# Minibinder variants against a mycobacterial MalT-like TPR protein

The target is a MalT-like TPR region domain-containing protein from Mycobacterium, possibly a single domain of it. Its site is mostly helical and mixes hydrophobic patches with charged residues, many of them arginines.

Target sequence: MAERLLTRSDALLDGTDLPAATADRLAVRRRWVGAELAMASGDGTTAVSRAQEAVDLAQAMTGASARHRIKSDVVLAAALCSSGAVKRARDVAQQALEATEPLGLRPLRWALACLLIDTGSITVEAQGLRELIEIRDICAGEVQRAGGIWRTA

Starting binder, 94 residues: SIITKIFIKLSSAAIEMAEFIIKNYPEIEDIIKEGDEEKVYQLLKKVYKEDPEEVKKLIKEDPDEEEEDLNEKTIIIILKLFVASYLVIQMKLS

Co-folded model of the target and the binder:
Amino acid sequence: MAERLLTRSDALLDGTDLPAATADRLAVRRRWVGAELAMASGDGTTAVSRAQEAVDLAQAMTGASARHRIKSDVVLAAALCSSGAVKRARDVAQQALEATEPLGLRPLRWALACLLIDTGSITVEAQGLRELIEIRDICAGEVQRAGGIWRTA
Amino acid sequence: SIITKIFIKLSSAAIEMAEFIIKNYPEIEDIIKEGDEEKVYQLLKKVYKEDPEEVKKLIKEDPDEEEEDLNEKTIIIILKLFVASYLVIQMKLS
């Protein structure tokens, strides 16, 4: 079912009536969903491939979007975790987490902190772990949306 | 799974939109089972035409991007991608 919706969405995206910046954002989102579908289906190779496409497309977007770039990194880190490439996943997540510090993007910072906590329980010092937990907990309080106002989860 | 929890949290707009559509247009579940994307597309057009303000409210993922002017075709593609995202999450939860 989800696969059919994604396949038909490709045909609509290839249609031609969209402004370039809008088309770029939708093409990135299409890859996010494709990577998530592949992860849900146990296809780690496809998941990483779609996530890498999202990263590349977000970097090449006509209208720059930090949100699209960082969310693409989150999807890639998750795909790498799912495929067993944990060291690469941590490298991607760490760089993205540092990039979000001046940007806000608290739902994405929450996700990156969660990934780093989950993948680093043995190799991360207690001080580093406490810092990640603090980031997670602060950002969790601001993840939920309600009527155009951010709310706690 | 932490990955599943992450995607649920990051997909709150898609989940909220899909739950709104299922509640108010329950025929979408049967149309999705049939695999008839043209019927899905026509239903999503109906959803936007009947509830344009609710749709516009629910597709916003970032309040700082409120000035984006979206046409009907764009909104329908977003709705399609939101429904697809919801279905992927349902696969992970089942």

Binder helix 1 lies against target residues including M39, A78 and W110, while helix 5 runs across target L5, L12, L26 and L37. Acidic binder residues approach nearby arginines. All structures and outcomes here are computed, and none has been checked by experiment. Each variant mutates the current lead, the best binder so far, and is compared with it.

1. Problem: What does F7K in helix 1 do to the starting binder? Solution: Predicted affinity falls sharply. Binder F7 rests against target E36, M39, V75 and A78, whereas lysine keeps only M39. A flexible, charged side chain probably cannot replace the ring on this largely nonpolar patch.

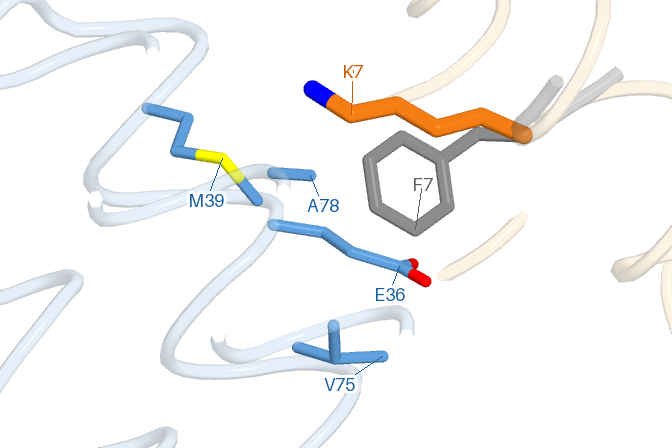
F7K near target E36, M39, V75 and A78, with the old side chain gray, the new one orange and target residues blue. Here and below, any dashes link polar atoms that lie close in one sampled model; the text follows the consensus of the predictions, so the two can differ.

2. Problem: How does G35Q/E37Y/V88R fare? Solution: Predicted binding is far weaker. In the current lead, the G35 backbone hydrogen-bonds to target R4, E37 forms a salt bridge with target R8, and V88 touches target E36 and L37. The variant cannot be placed reliably, so its contacts are unknown. Losing the salt bridge or burying an arginine could hurt, but no single mutation can be blamed.

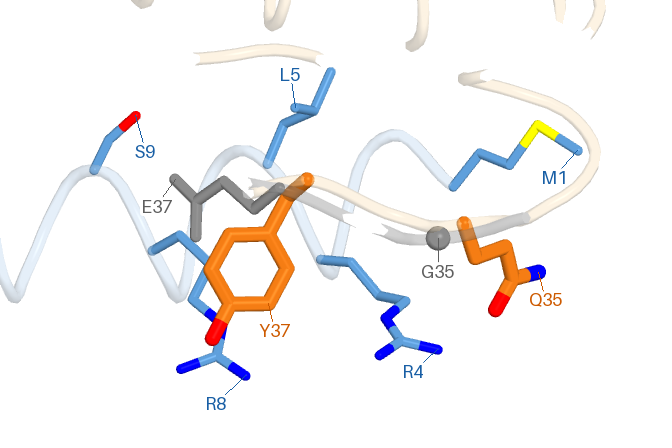
E37Y and G35Q, laid onto the earlier design's pose, near target M1, R4 and R8.

3. Problem: What follows from I77V in helix 5? Solution: Predicted affinity is about the same. Valine retains target L12 and L13 but no longer reaches L26, suggesting that the extra methyl group is dispensable.

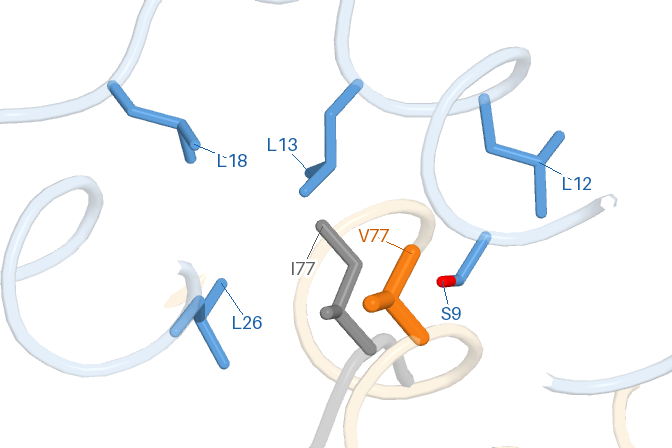
I77V beside target L12, L13 and L26.

4. Problem: What is the effect of K92M, near the end of helix 5? Solution: Predicted affinity rises, and K92M is carried forward. Lysine contacts target A40, while methionine also lies against E36. An uncharged, flexible chain may fit more closely here, where lysine forms no salt bridge despite the nearby acid.

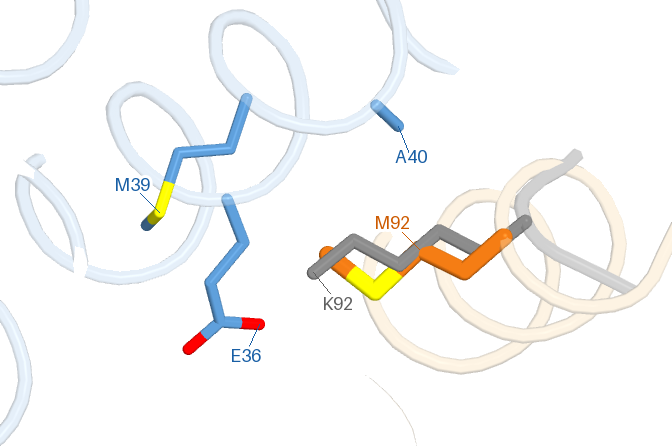
K92M beside target E36, M39 and A40.

5. Problem: How does I8Q in helix 1 compare? Solution: Predicted binding is stronger, and I8Q joins the current lead. Neither residue makes a lasting target contact. Elsewhere, binder L10 gains target A153, and binder S12 hydrogen-bonds to the backbone of target W150 and R151. The benefit is presumably indirect, and its mechanism is unclear.

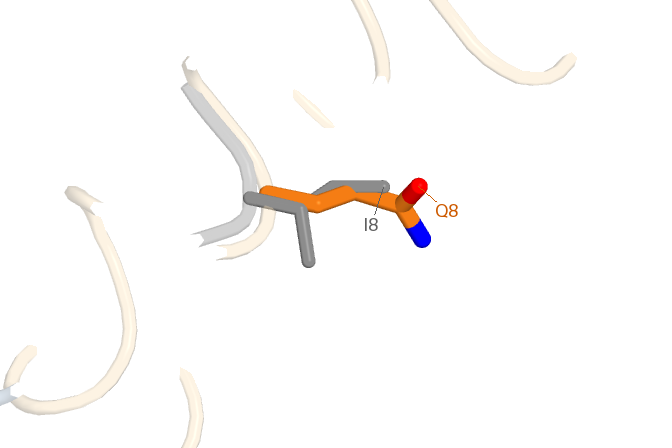
I8Q, with no target residue close enough to draw.

6. Problem: What happens with L87F in helix 5? Solution: Predicted affinity holds roughly level. Leucine touches target M1 and A2, but phenylalanine touches only M1. The binder shifts, gaining contacts with target L5 and S82 and losing others with K71, W150 and A153, changes that may offset each other.

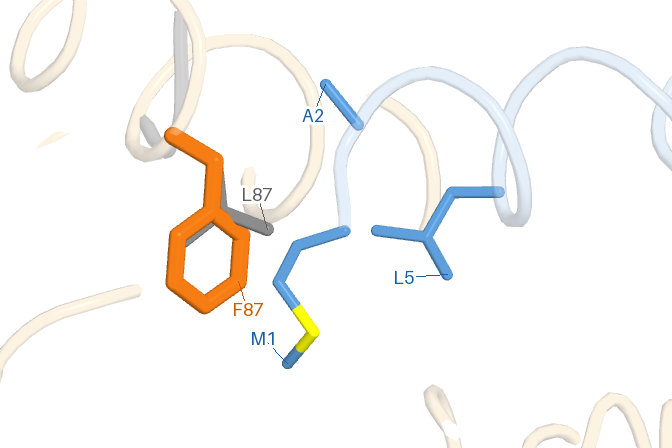
L87F near target M1, A2 and L5.

7. Problem: Does L81I in helix 5 alter predicted binding? Solution: It changes little. Leucine lies along target R29 and R30, and isoleucine keeps R29 while trading R30 for S9. Either shape seems acceptable here.

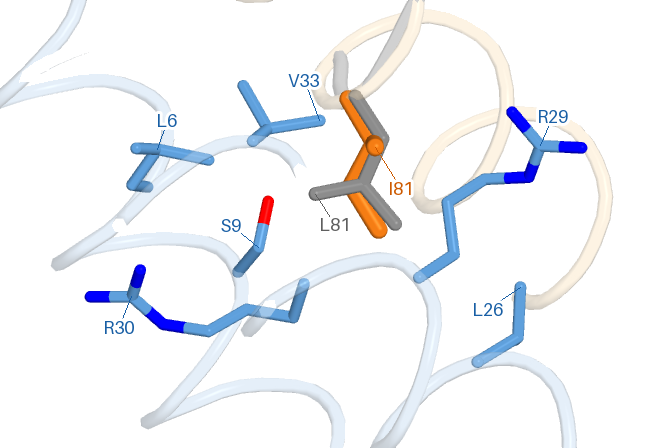
L81I among target S9, R29 and R30.

8. Problem: What about L81F at the same position? Solution: Predicted affinity is again similar. The ring keeps both target arginines and adds L6, S9 and L26, but helix 1 loses contacts with target K71 and R151. There appears to be room for bulk without a net reward.

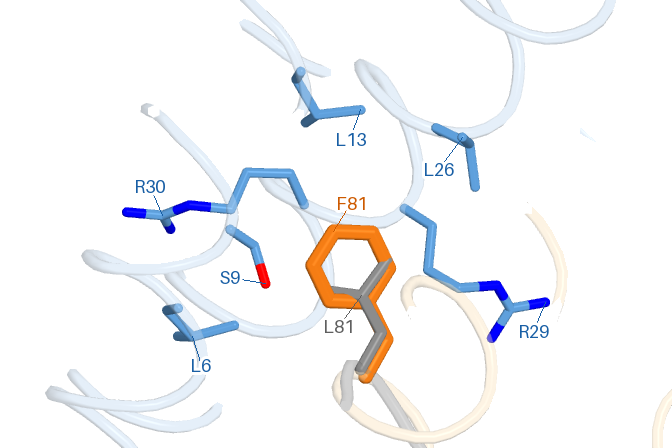
L81F among target L6, S9, L26, R29 and R30.

9. Problem: What does F7L/K9V/L10M do in helix 1? Solution: Predicted affinity is lower. Binder L7 keeps target E36 and M39 but loses V75 and A78. Binder V9 keeps target W110 and exchanges W150 for P107 and A111. Binder M10 leaves target P107, L108 and A153 to lie against W32, K71, V74 and V75. As with F7K, losing the ring is a plausible cause, though this variant does not isolate it.

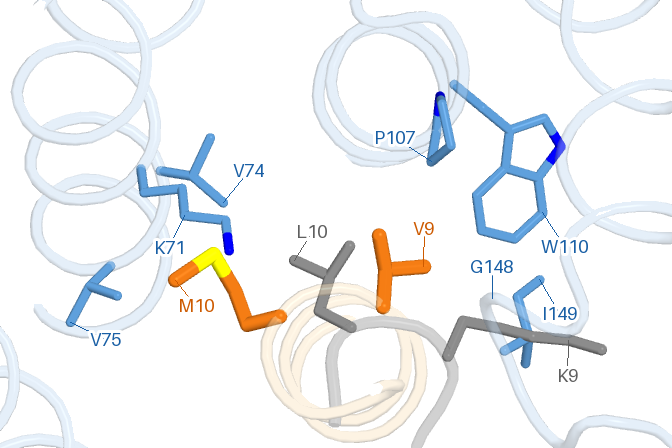
L10M and K9V near target K71, V74, V75, P107 and W110.

10. Problem: How does I32V/E61K/K80L fare? Solution: Predicted affinity is higher, and all three mutations are kept. Binder K80 touches target L12, whereas L80 sits against target L5, R8 and S9. Binder V32 firms up a marginal contact with target M1, and E61K gives up a salt bridge to target R29. Better nonpolar packing may outweigh that loss, but the credit belongs to the set.

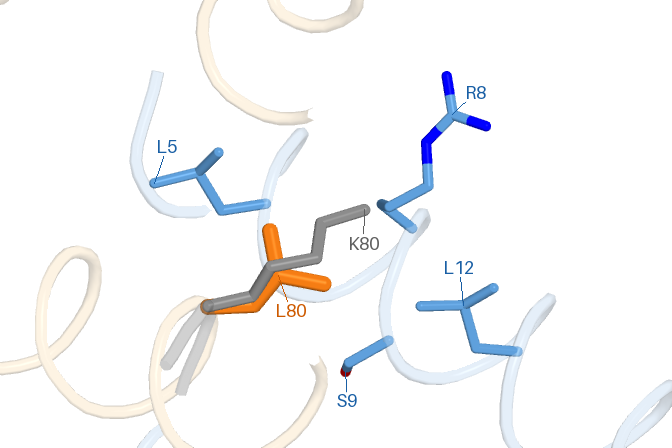
K80L beside target L5, R8, S9 and L12.

11. Problem: What results from K9H/E38M/L87K? Solution: Predicted binding stays much as it is. Binder H9 adds target P107 and V143 to W110. Binder M38 replaces a salt bridge to target R8 with packing, and K87 loses target M1 and only grazes A2. Gains and losses may cancel.

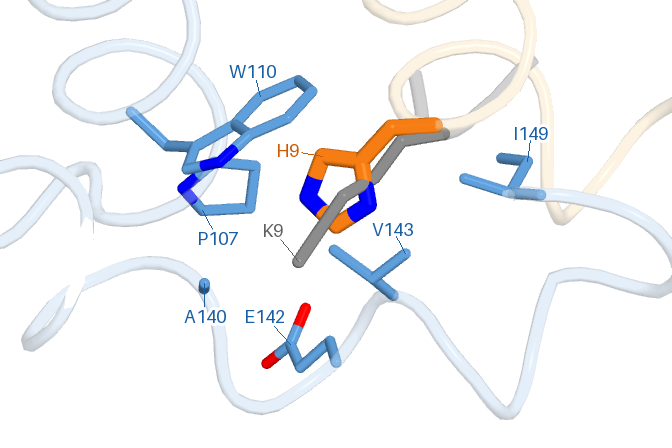
K9H near target P107, W110 and V143.

12. Problem: How does D64G/T74R/L81Q compare? Solution: Predicted affinity hardly moves. In the binder loop, G64 forfeits salt bridges to target R67 and K71. Binder R74 reaches target T22 but nears the like charge of R25. Binder Q81 keeps target R29 and R30 and hydrogen-bonds to the L26 backbone. The contacts do not explain why the losses are tolerated.

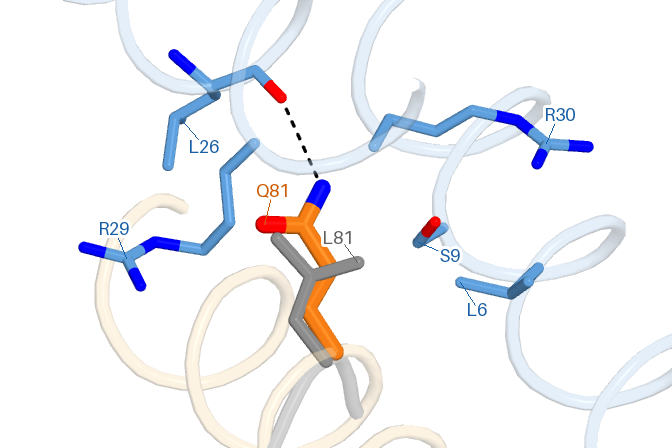
L81Q among target L26, R29 and R30.

13. Problem: What does Y41Q in helix 3 do? Solution: Predicted binding is comparable. Tyrosine lies against target R8 and L12. Glutamine loses L12 but adds a hydrogen bond to R8, which may compensate for its smaller surface.

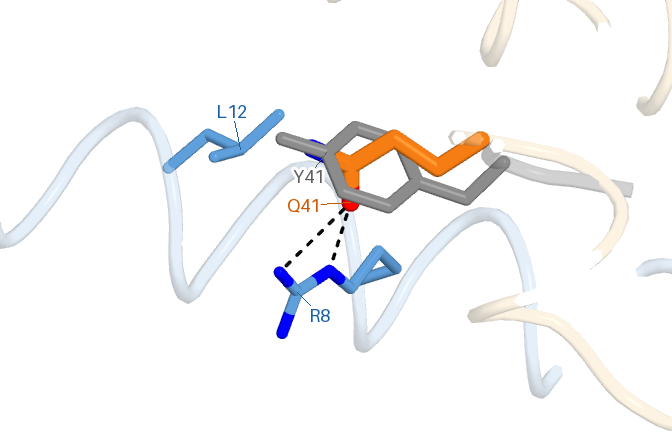
Y41Q beside target R8 and L12.

14. Problem: What is the effect of G35E/T74A/V88I? Solution: There is no clear change in predicted affinity. Binder E35 preserves the backbone hydrogen bond to target R4 and adds M1, while binder position 74 remains peripheral. Binder I88 adds target A2 and V33 to E36 and L37. Losses elsewhere, including binder F7 against target V75, may balance these gains.

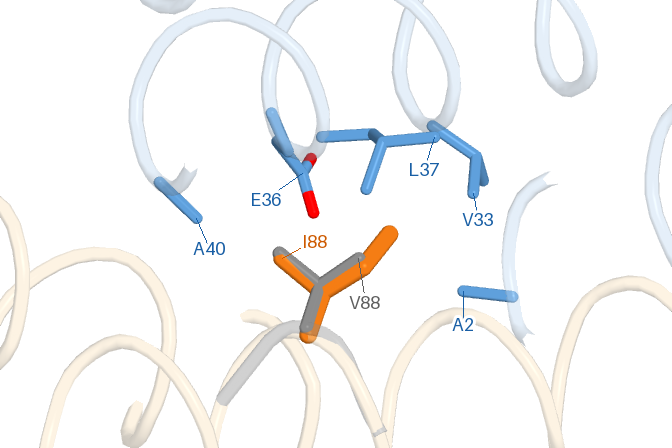
V88I among target A2, V33, E36 and L37.

15. Problem: What follows from E67S in the acidic loop? Solution: Predicted affinity is essentially unchanged. Glutamate hydrogen-bonds to target T22 and pairs with R25, which serine scarcely reaches. Binder E65 picks up a salt bridge to target R25, suggesting that neighboring acids can stand in for one another.

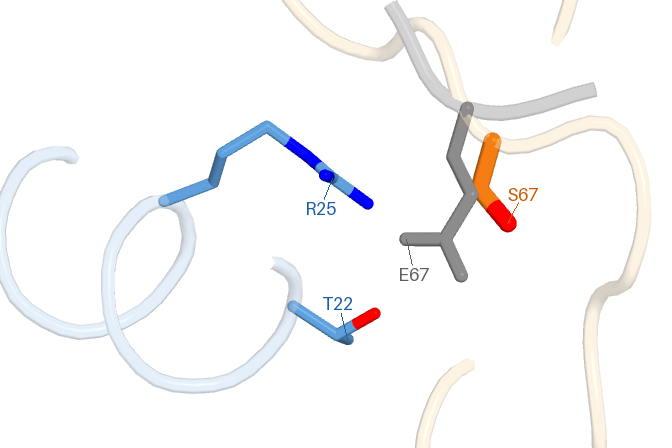
E67S near target T22 and R25.

The best design overall is variant 10, which carries I8Q/I32V/E61K/K80L/K92M. Its predicted binding is far stronger than that of the start, and its interface is modelled with confidence.

Final sequence: SIITKIFQKLSSAAIEMAEFIIKNYPEIEDIVKEGDEEKVYQLLKKVYKEDPEEVKKLIKKDPDEEEEDLNEKTIIIILLLFVASYLVIQMMLS

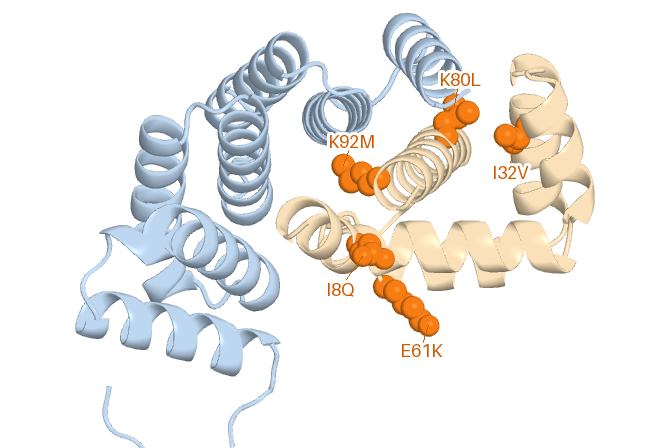
The final complex, with the target pale blue, the binder pale orange and side chains that differ from the start as orange spheres.

The predictions favor two largely hydrophobic helical faces. On binder helix 1, I2, I3, I6 and L10 cover the region around target A78, P107, W110 and C114, and aromatic F7 spans target M39, V75 and A78. On helix 5, nonpolar I77, L80, A84, V88 and M91 line the interface, and methionine is preferred to lysine at position 92. Binder position 81 accepts varied side chains, and glutamine is favored over isoleucine at position 8, away from the target.

Around these faces, binder E37 and E38 pair with target R8, and the acidic loop meets target R25, R29, R67 and K71, although several individual salt bridges appear expendable. The predictions argue against replacing the F7 ring, especially with lysine, and against the combination G35Q/E37Y/V88R.